# Fitting a helical minibinder to an Inovirus Gp2 family protein

The starting design was a 63-residue minibinder that lay with its first helix against an Inovirus Gp2 family protein from Alteromonadales.

Target sequence: MYLTHQRIFEYSGQLWLINSRKSGCYTPMLKTMIEQVLVMLTYYKRVTLIRFDLHQPTNTATSKRITQFNRRFKQKLIARYGVNKVGFCWCREQEKAKAQHYHFVVMLDGRTVQASWGIGLLVNEVWQQMGGTYWLPKRHYNLVRGELNELSKAIYRVSYLAKGRGKGYRPAQSKDYGTSRLKPNVTNYPHFK

Starting binder: DEEEDELPIAVLTRMNKDYSPAQKAVVKKMSGKQLATFTEKYGGVINPAKMSAAELKELIALL

This is the structural model for those sequences.
């Protein structure tokens, strides 16, 4: 995977500031993650983007736990909130003397979900059932189609998941991150004036 | 360090809103140092109607 140290990343005719200081960002991860943020805005005029961490007690060789978490979490979101499209990004990160943890972003219909606290209860319930130790809320953003201020802040935050530092990622093996694969609703593509 | 870098984000957001594709093509090539210097000196003052892509390129080369 190509690693950029440039602070400006062009995607979809727009310039995005990315968190590439020190370790840089993997460009394939940036493209996929930014795409899913923009794609969510093709389905909903308002999108709530929620950033959180998930911690586990010991290192694992694979990302099986986060994959199972994501499936169950999505099921719970649909059941409790009636959401239709769920966008997400995650990556696995390891600090030196600590167990691996996951950076996670979920994106939901902003008319249905406006804040992170109720989502946090679901996250905690599901993650602990999967053998996780705890979750750590970070930030949420209320995005509006066509408005750049919060979107630019959210994309900067999401770009942190693409950093090169702390990942067990290798170019030939891309199992240390995942995204939703929603296709854009081309009739509602964001127009930035 | 995951925290937002608010000032360069605000500058880049304005460029996304106000700059032409030709102007964007020039400013996207700024290094981190050039972006920091540009943000500090010009972040609130450069009007895109007043400066062509060629003029921006010359300005950035001096950073």
């Amino acid at each position: 995977m190509y690693l950029t140290h440039q602070r400006i990343f062009e995607y979809s005719g727009q310039l995005w500031l990315i968190n590439s200081r020190k370790s840089g960002c993997y460009t394939p991860m940036l493209k996929t993650m930014i795409e899913q943020v923009l794609v969510m805005l093709t389905y909903y005029k308002r999108v709530t983007l929620i950033r959180f961490d998930l911690h586990q007690p010991t290192n694992t060789a694979t990302s099986k736990r986060i994959t199972q978490f994501n499936r169950r979490f999505k099921q719970k979101l649909i059941a409790r909130y009636g959401v239709n499209k769920v966008g997400f990004c995650w990556c696995r990160e390891q600090e030196k003397a600590k167990a691996q943890h996951y950076h996670f972003v979920v994106m939901l219909d902003g008319r249905t979900v406006q804040a992170s606290w109720g989502i946090g209860l679901l996250v905690n319930e599901v993650w602990q059932q999967m053998g996780g130790t705890y979750w750590l809320p970070k930030r949420h953003y209320n995005l509006v189609r066509g408005e750049l201020n919060e979107l630019s802040k959210a994309i900067y935050r999401v770009s942190y998941l693409a950093k090169g530092r702390g990942k067990g990622y290798r170019p030939a093996q891309s199992k240390d991150y995942g995204t939703s694969r929603l296709k854009p609703n081309v009739t509602n593509y964001p127009h930035f004036k | 360090d995951e925290e937002e870098d608010e000032l360069p984000i605000a500058v880049l957001t304005r460029m996304n809103k106000d700059y032409s594709p030709a102007q964007k093509a020039v400013v996207k090539k700024m290094s981190g140092k050039q972006l920091a210097t540009f943000t500090e000196k010009y972040g609130g003052v450069i009007n895109p109607a007043k400066m062509s892509a060629a003029e921006l390129k010359e300005l950035i080369a001096l950073l």

That helix began with an acidic stretch, Glu2 to Asp5, which formed salt bridges with target arginines. Further along, binder Ile9, Leu12 and Thr13 covered a largely hydrophobic surface running from the target's strands (Ile8, Leu15, Trp16, Leu17) to one of its helices (Leu148, Ser152, Tyr156). Binder Asn16 and Lys24 hydrogen-bonded to the target's backbone, while binder Lys28 paired with target Glu10.

Every structure and outcome here reflects a computational prediction, not a laboratory measurement. Each new design was built from, and compared with, the best one so far, called the incumbent.

## The middle of the first helix

The first design changed binder leucine 12 to valine and threonine 13 to isoleucine. The predicted effect was positive, and it became the incumbent. Val12 kept leucine's contacts with target Ile8, Leu15, Trp16 and Leu17. Ile13 gave up a hydrogen bond to target Ser152 but rested against Leu148, Asn149 and Ser152, while binder Met15 and Lys17 gained contacts. Broader nonpolar coverage may explain the gain, though neither replacement was tested alone.

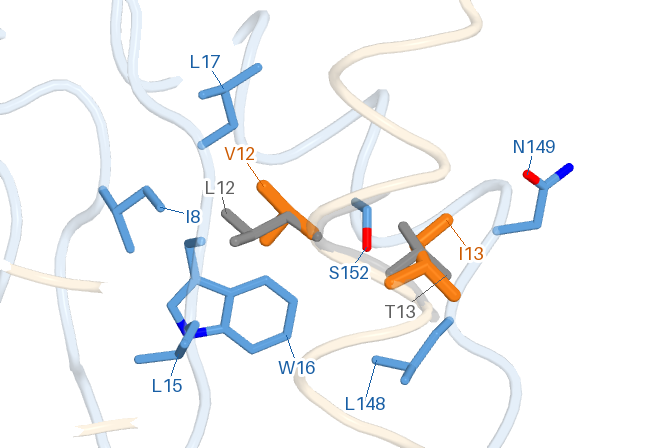
Leucine 12 to valine and threonine 13 to isoleucine, with old side chains gray, new ones orange and target residues, including Leu15, Leu17 and Leu148, blue. These views use one predicted model apiece and draw its polar contacts as dashes; the description keeps to bonds found in a majority of the models.

## The acidic tip and the flanking helices

Changing glutamate 3 to valine and glutamate 6 to aspartate was computed to be neutral, so the incumbent stayed. The binder lost its salt bridges from Glu3 to target Arg139 and from Glu6 to target Lys153, and Val3 only grazed target Tyr156. Those pairs apparently contributed little, as is common when water competes for the charges.

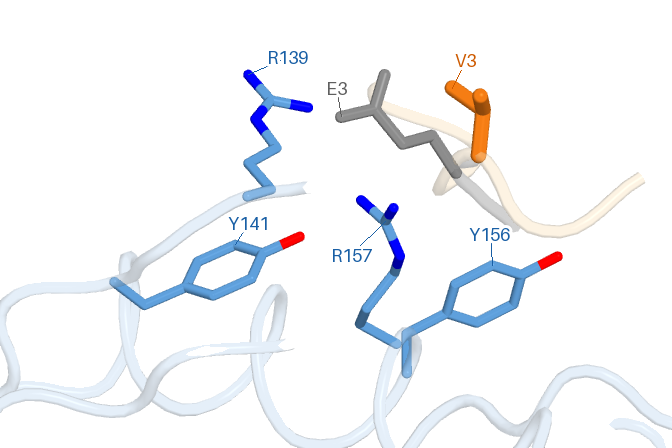
Glutamate 3 to valine, near target Arg139, Tyr141, Tyr156 and Arg157.

Glutamate 3 to arginine, with proline 8 to alanine, also left the prediction essentially unchanged and was not kept. Arg3 found no lasting partner in place of target Arg139, while Ala8 touched target Leu17 as proline had. Binder Asp1 and Glu2 lost contacts too, suggesting that the very tip was a weak anchor.

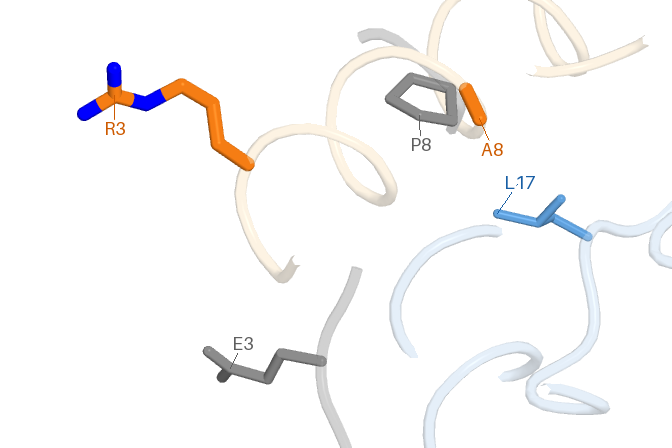
Glutamate 3 to arginine and proline 8 to alanine, with target Leu17 and the old binder overlaid on the new pose.

For glutamate 3 to aspartate plus lysine 28 to asparagine, the predicted effect was negative. Binder position 3 switched its salt bridge from target Arg139 to Arg157. In the second helix, the short, neutral Asn28 touched target Leu15 but lost lysine's pairing with target Glu10. Since position 3 had tolerated more drastic changes, that missing charge pair was the likelier cause.

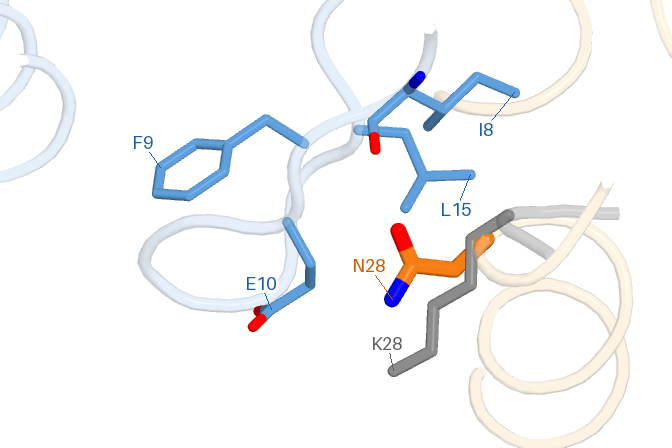
Lysine 28 to asparagine, beside target Ile8, Phe9, Glu10 and Leu15.

A design combining glutamate 6 to glutamine with glycine 32 to asparagine was computed to be strongly unfavorable. In the third helix, Gly32 had only brushed target Arg7; Asn32 lay against it and hydrogen-bonded to the backbone of target His5 and Arg7. Meanwhile, salt bridges from binder positions 6 and 2 to target Lys153 and Arg157, respectively, disappeared. This exchange did not readily explain so large a setback.

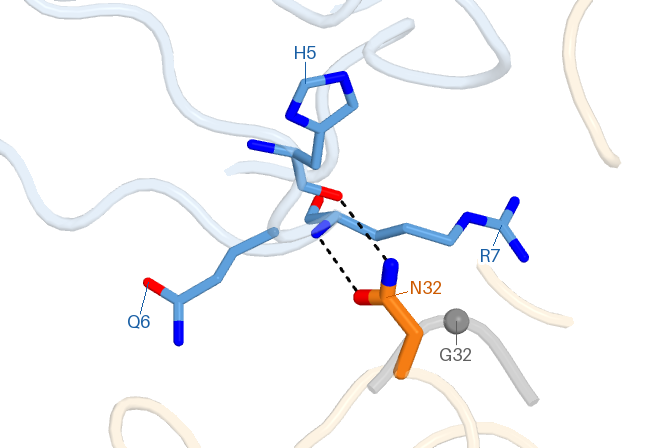
Glycine 32 to asparagine, alongside target His5, Gln6 and Arg7.

Glutamate 2 to tyrosine together with leucine 35 to tyrosine had a negative predicted effect. Tyr2 lay against target Asn19, Tyr156 and Tyr160 but could not keep glutamate's salt bridges to target Arg51 and Arg157. Tyr35 retained leucine's contacts with target Arg7 and Ile8 and added Leu17. Lost charge or added bulk could have been responsible; the new contacts evidently did not compensate.

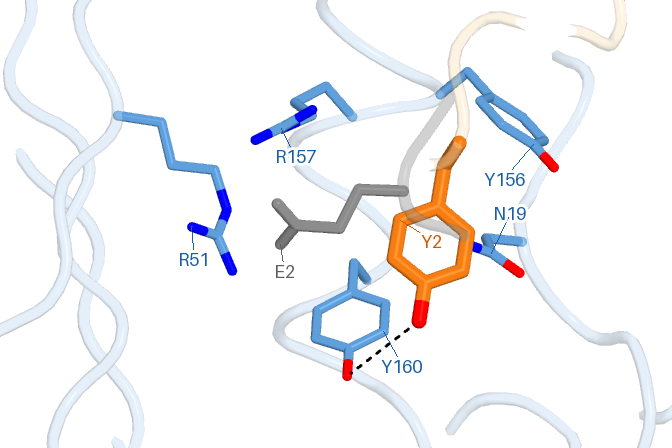
Glutamate 2 to tyrosine, among target Asn19, Arg51, Tyr156, Arg157 and Tyr160.

Next came aspartate 1 to arginine and lysine 28 to tyrosine, whose predicted effect was strongly negative. In the incumbent, Asp1 had made a backbone hydrogen bond with target Asn19, and Lys28 had paired with target Glu10. The new binder could not be placed reliably. Removing that lysine again, while bringing positive charge toward an arginine-rich surface, plausibly spoiled the charge match.

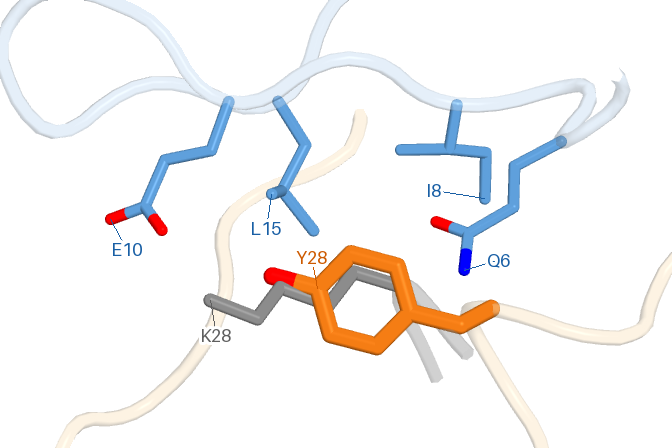
Lysine 28 to tyrosine, with target Gln6, Ile8, Glu10 and Leu15.

Replacing glutamate 4 with serine and lysine 29 with tyrosine was computed to be highly unfavorable. Binder Glu4 had leaned on target Tyr156, and binder Lys29 had scarcely reached target Gln6. Afterward, the prediction settled on no dependable arrangement, a result that such modest contacts did not account for.

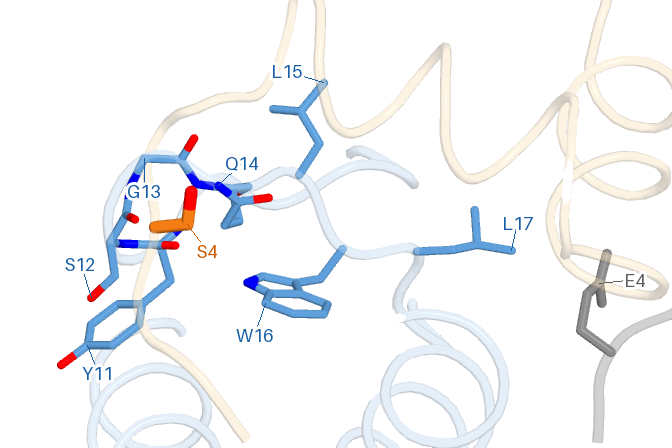
Glutamate 4 to serine, overlaid on the earlier design's pose, with target residues Tyr11 through Leu17.

## Along the length of the first helix

The predicted effect of proline 8 to isoleucine with asparagine 16 to tyrosine was sharply negative. Ile8 still touched target Leu17. Tyr16 lay against target Gln14 and Leu148, but lost both asparagine's packing against target Leu15 and its hydrogen bond to that residue's backbone. A small amide can satisfy an exposed strand backbone where a bulky ring may not fit, making position 16 the likelier source of trouble.

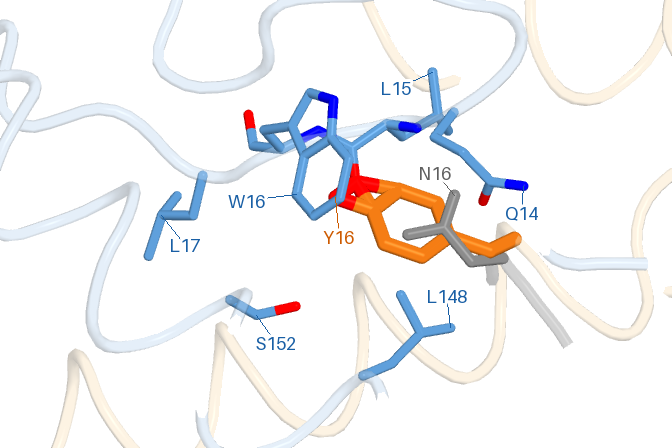
Asparagine 16 to tyrosine, near target Gln14, Leu15 and Leu148.

Glutamate 2 to aspartate and glutamate 4 to phenylalanine were together computed to be unfavorable. Asp2 preserved the salt bridges to target Arg51 and Arg157 but lost the longer side chain's packing against target Arg157 and Tyr160. Phe4 left target Tyr156 and merely skimmed Arg139 and Arg157. An aromatic ring may have been a poor substitute for an acid beside this basic patch.

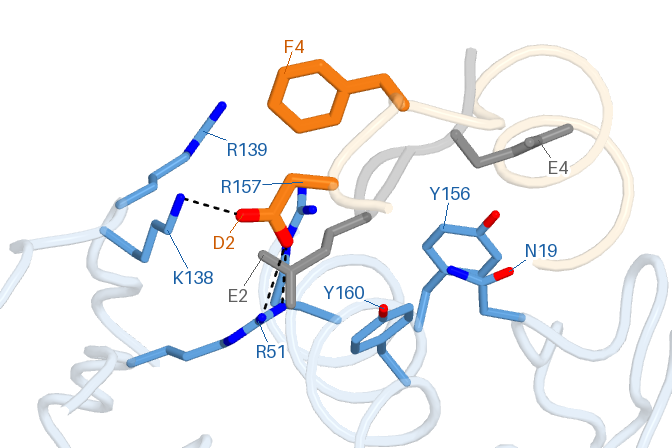
Glutamate 2 to aspartate and glutamate 4 to phenylalanine, with target Arg51, Arg139, Tyr156, Arg157 and Tyr160.

With proline 8 to glutamine and proline 48 to leucine, the predicted effect was positive, and both were carried into the new incumbent. Gln8 kept the contact with target Leu17 and added a hydrogen bond to target Arg7. Binder position 48, in a loop, had no persistent target contact before or after, and binder Asp1 and Glu2 lost contacts. The new hydrogen bond was an appealing explanation, but removing either proline could also have changed the backbone's preferences.

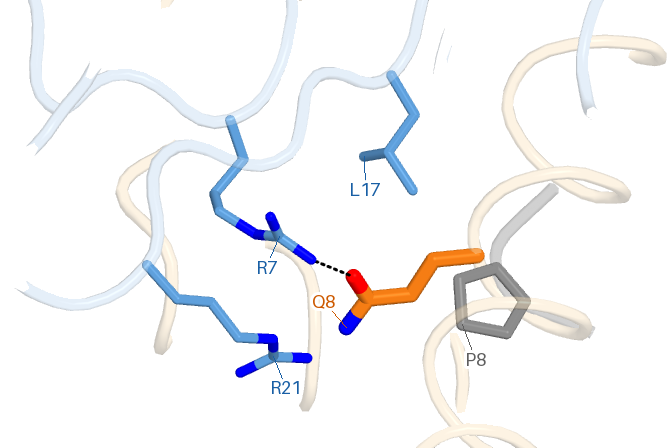
Proline 8 to glutamine, beside target Arg7, Leu17 and Arg21.

Leucine 7 to glutamate plus asparagine 16 to glutamine made no appreciable predicted difference, and the incumbent stood. Binder position 7 remained off the interface. Gln16 no longer packed against target Leu15 but kept the hydrogen bond to its backbone, consistent with the amide being what mattered. Contacts returned at binder Asp1 and Glu2 while others faded at Glu4 and Asp5.

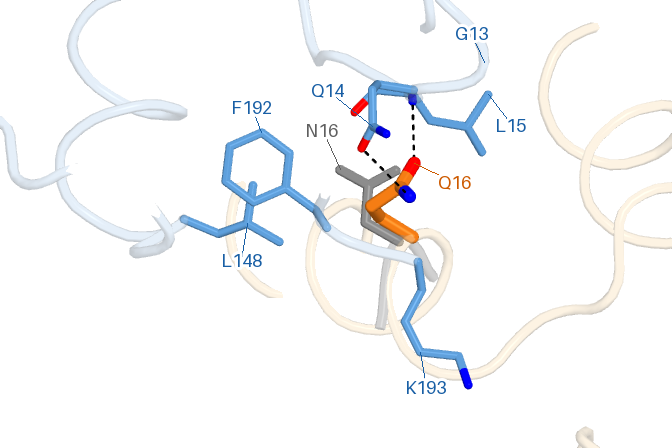
Asparagine 16 to glutamine, near target Gly13, Gln14, Leu15 and Leu148.

## The hydrophobic center and its neighbors

Isoleucine 9 to leucine, paired with valine 27 to glutamate, was computed to be very unfavorable. Leu9 kept target Leu17, Ser152 and Lys153 but lost Tyr156, and Glu27 lost valine's faint contact with target Ile8 and Leu15. The binder shifted, and its Ile13 came away from target Leu148. Either altered branching at position 9 or a charge near nonpolar surfaces could have unsettled the fit.

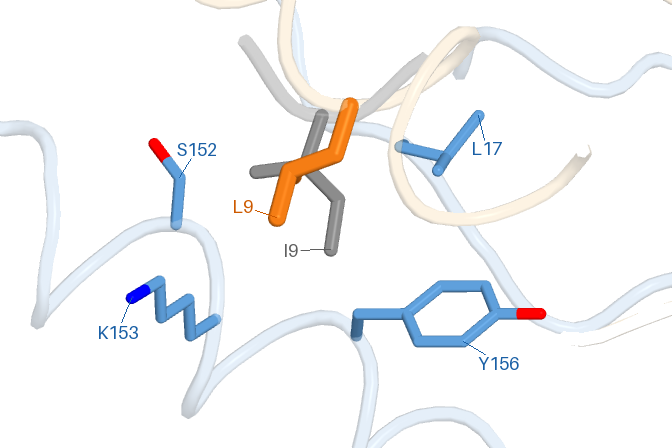
Isoleucine 9 to leucine, with target Leu17, Ser152, Lys153 and Tyr156.

Changing aspartate 5 to lysine and isoleucine 9 to phenylalanine had a large negative predicted effect. Asp5 had bridged target Arg7 and Arg21 and hydrogen-bonded to target Tyr156. The binder now sat differently, with its Lys5 near the like charge of target Arg21 and its Phe9 hardly reaching target Lys153. Repulsion and an oversized ring may both have contributed.

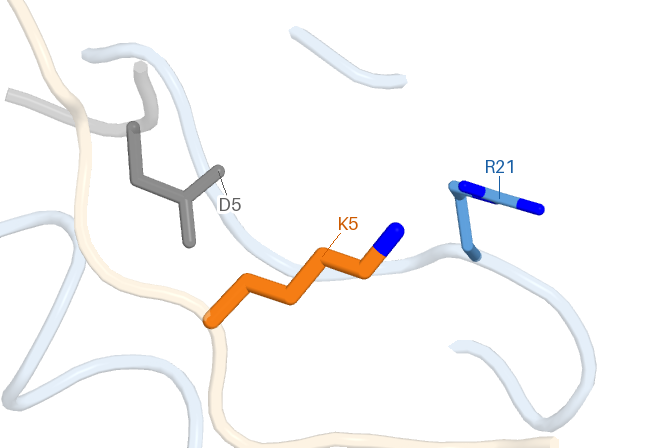
Aspartate 5 to lysine, near target Arg21, with the old binder overlaid on the new pose.

The design carrying asparagine 16 to methionine and valine 27 to tryptophan was computed to be strongly unfavorable. No trustworthy placement emerged, so any explanation rested on chemistry alone. Methionine lacked the amide that had bonded to the backbone of target Leu15, and tryptophan may have been too large for the space binder Val27 had occupied.

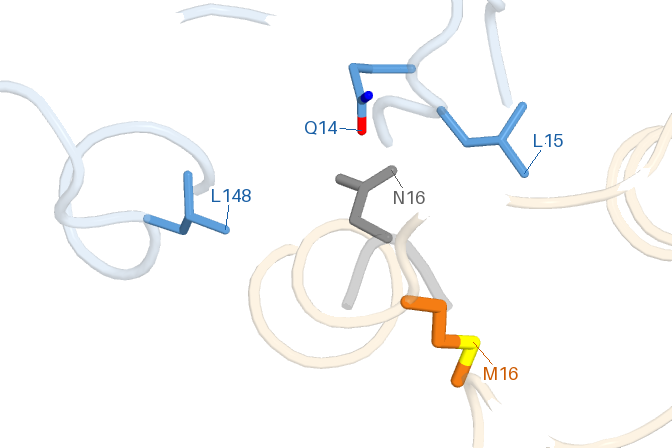
Asparagine 16 to methionine, with target Gln14, Leu15 and Leu148.

For methionine 15 to arginine with valine 27 to alanine, the predicted effect was again severely negative. Both original residues had been near target Leu15, with Met15 resting on it, but the new binder's position was uncertain. Every design altering Val27 had fared badly despite its slight target contact, hinting that it supported the binder's own fold, although it was never changed alone.

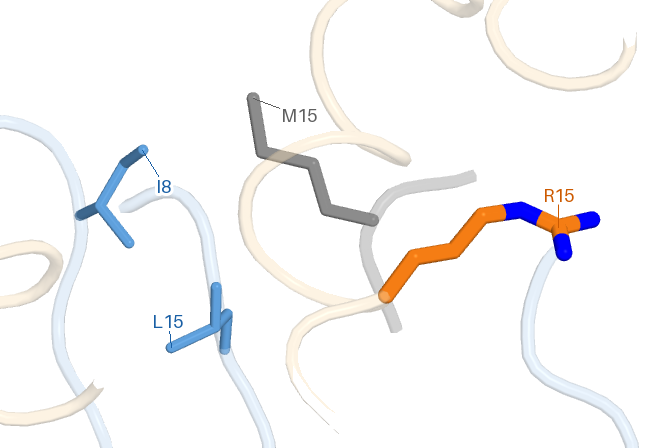
Methionine 15 to arginine, overlaid on the earlier design's pose, with target Ile8 and Leu15.

Aspartate 5 to tyrosine combined with valine 12 to methionine was computed to be unfavorable. Tyr5 stayed against target Tyr156 but surrendered the hydrogen bond to it and the salt bridges to target Arg7 and Arg21. Met12 kept target Ile8 and Leu17 while losing Leu15 and Trp16, and binder Gln8 and Ile9 also lost contacts. Both polar anchoring and nonpolar fit appeared to suffer.

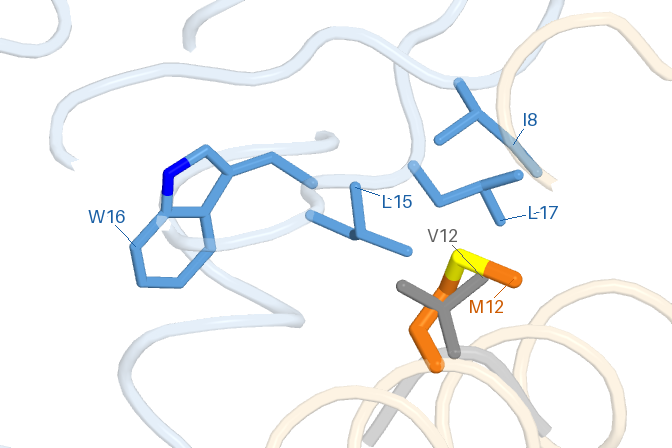
Valine 12 to methionine, against target Ile8, Leu15, Trp16 and Leu17.

## The whole interface

The best design overall carried leucine 12 to valine, threonine 13 to isoleucine, proline 8 to glutamine and proline 48 to leucine. It was computed to be far more favorable than the start, and its interface was predicted with confidence.

Final binder: DEEEDELQIAVVIRMNKDYSPAQKAVVKKMSGKQLATFTEKYGGVINLAKMSAAELKELIALL

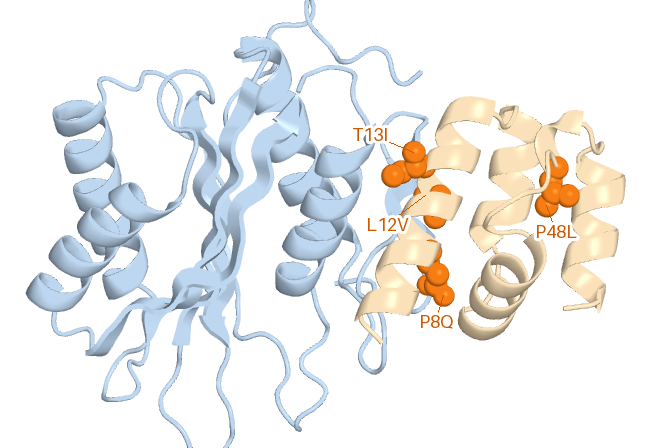
The final complex, with the target pale blue, the binder pale orange and side chains that differ from the start shown as orange spheres.

Against this target, the predictions favored a helix with compact, branched hydrophobic side chains at its center. Binder Ile9, Val12 and Ile13 covered the surface from target Leu15 and Leu17 to Leu148 and Tyr156, with binder Met15 and Leu35 alongside.

Around that center, they favored matched polar partners: an acid at binder position 5 for target Arg7 and Arg21, glutamine at binder position 8 for target Arg7, an amide at binder position 16 for the backbone of target Leu15, and lysine at binder position 28 for target Glu10. Binder Lys24 added a hydrogen bond to the backbone of target Gly13, whereas salt bridges from binder positions 3 and 6 seemed dispensable.

The changes to avoid, as far as paired replacements could show, were removing the binder's acids at positions 1, 2, 4 or 5, reshaping Ile9, putting methionine at 12 or arginine at 15, dropping the amide at 16 or the charge at 28, and disturbing Val27 or Gly32. Every design that introduced an aromatic ring was computed to be unfavorable, so the predictions favored close fit and complementary charge over added bulk.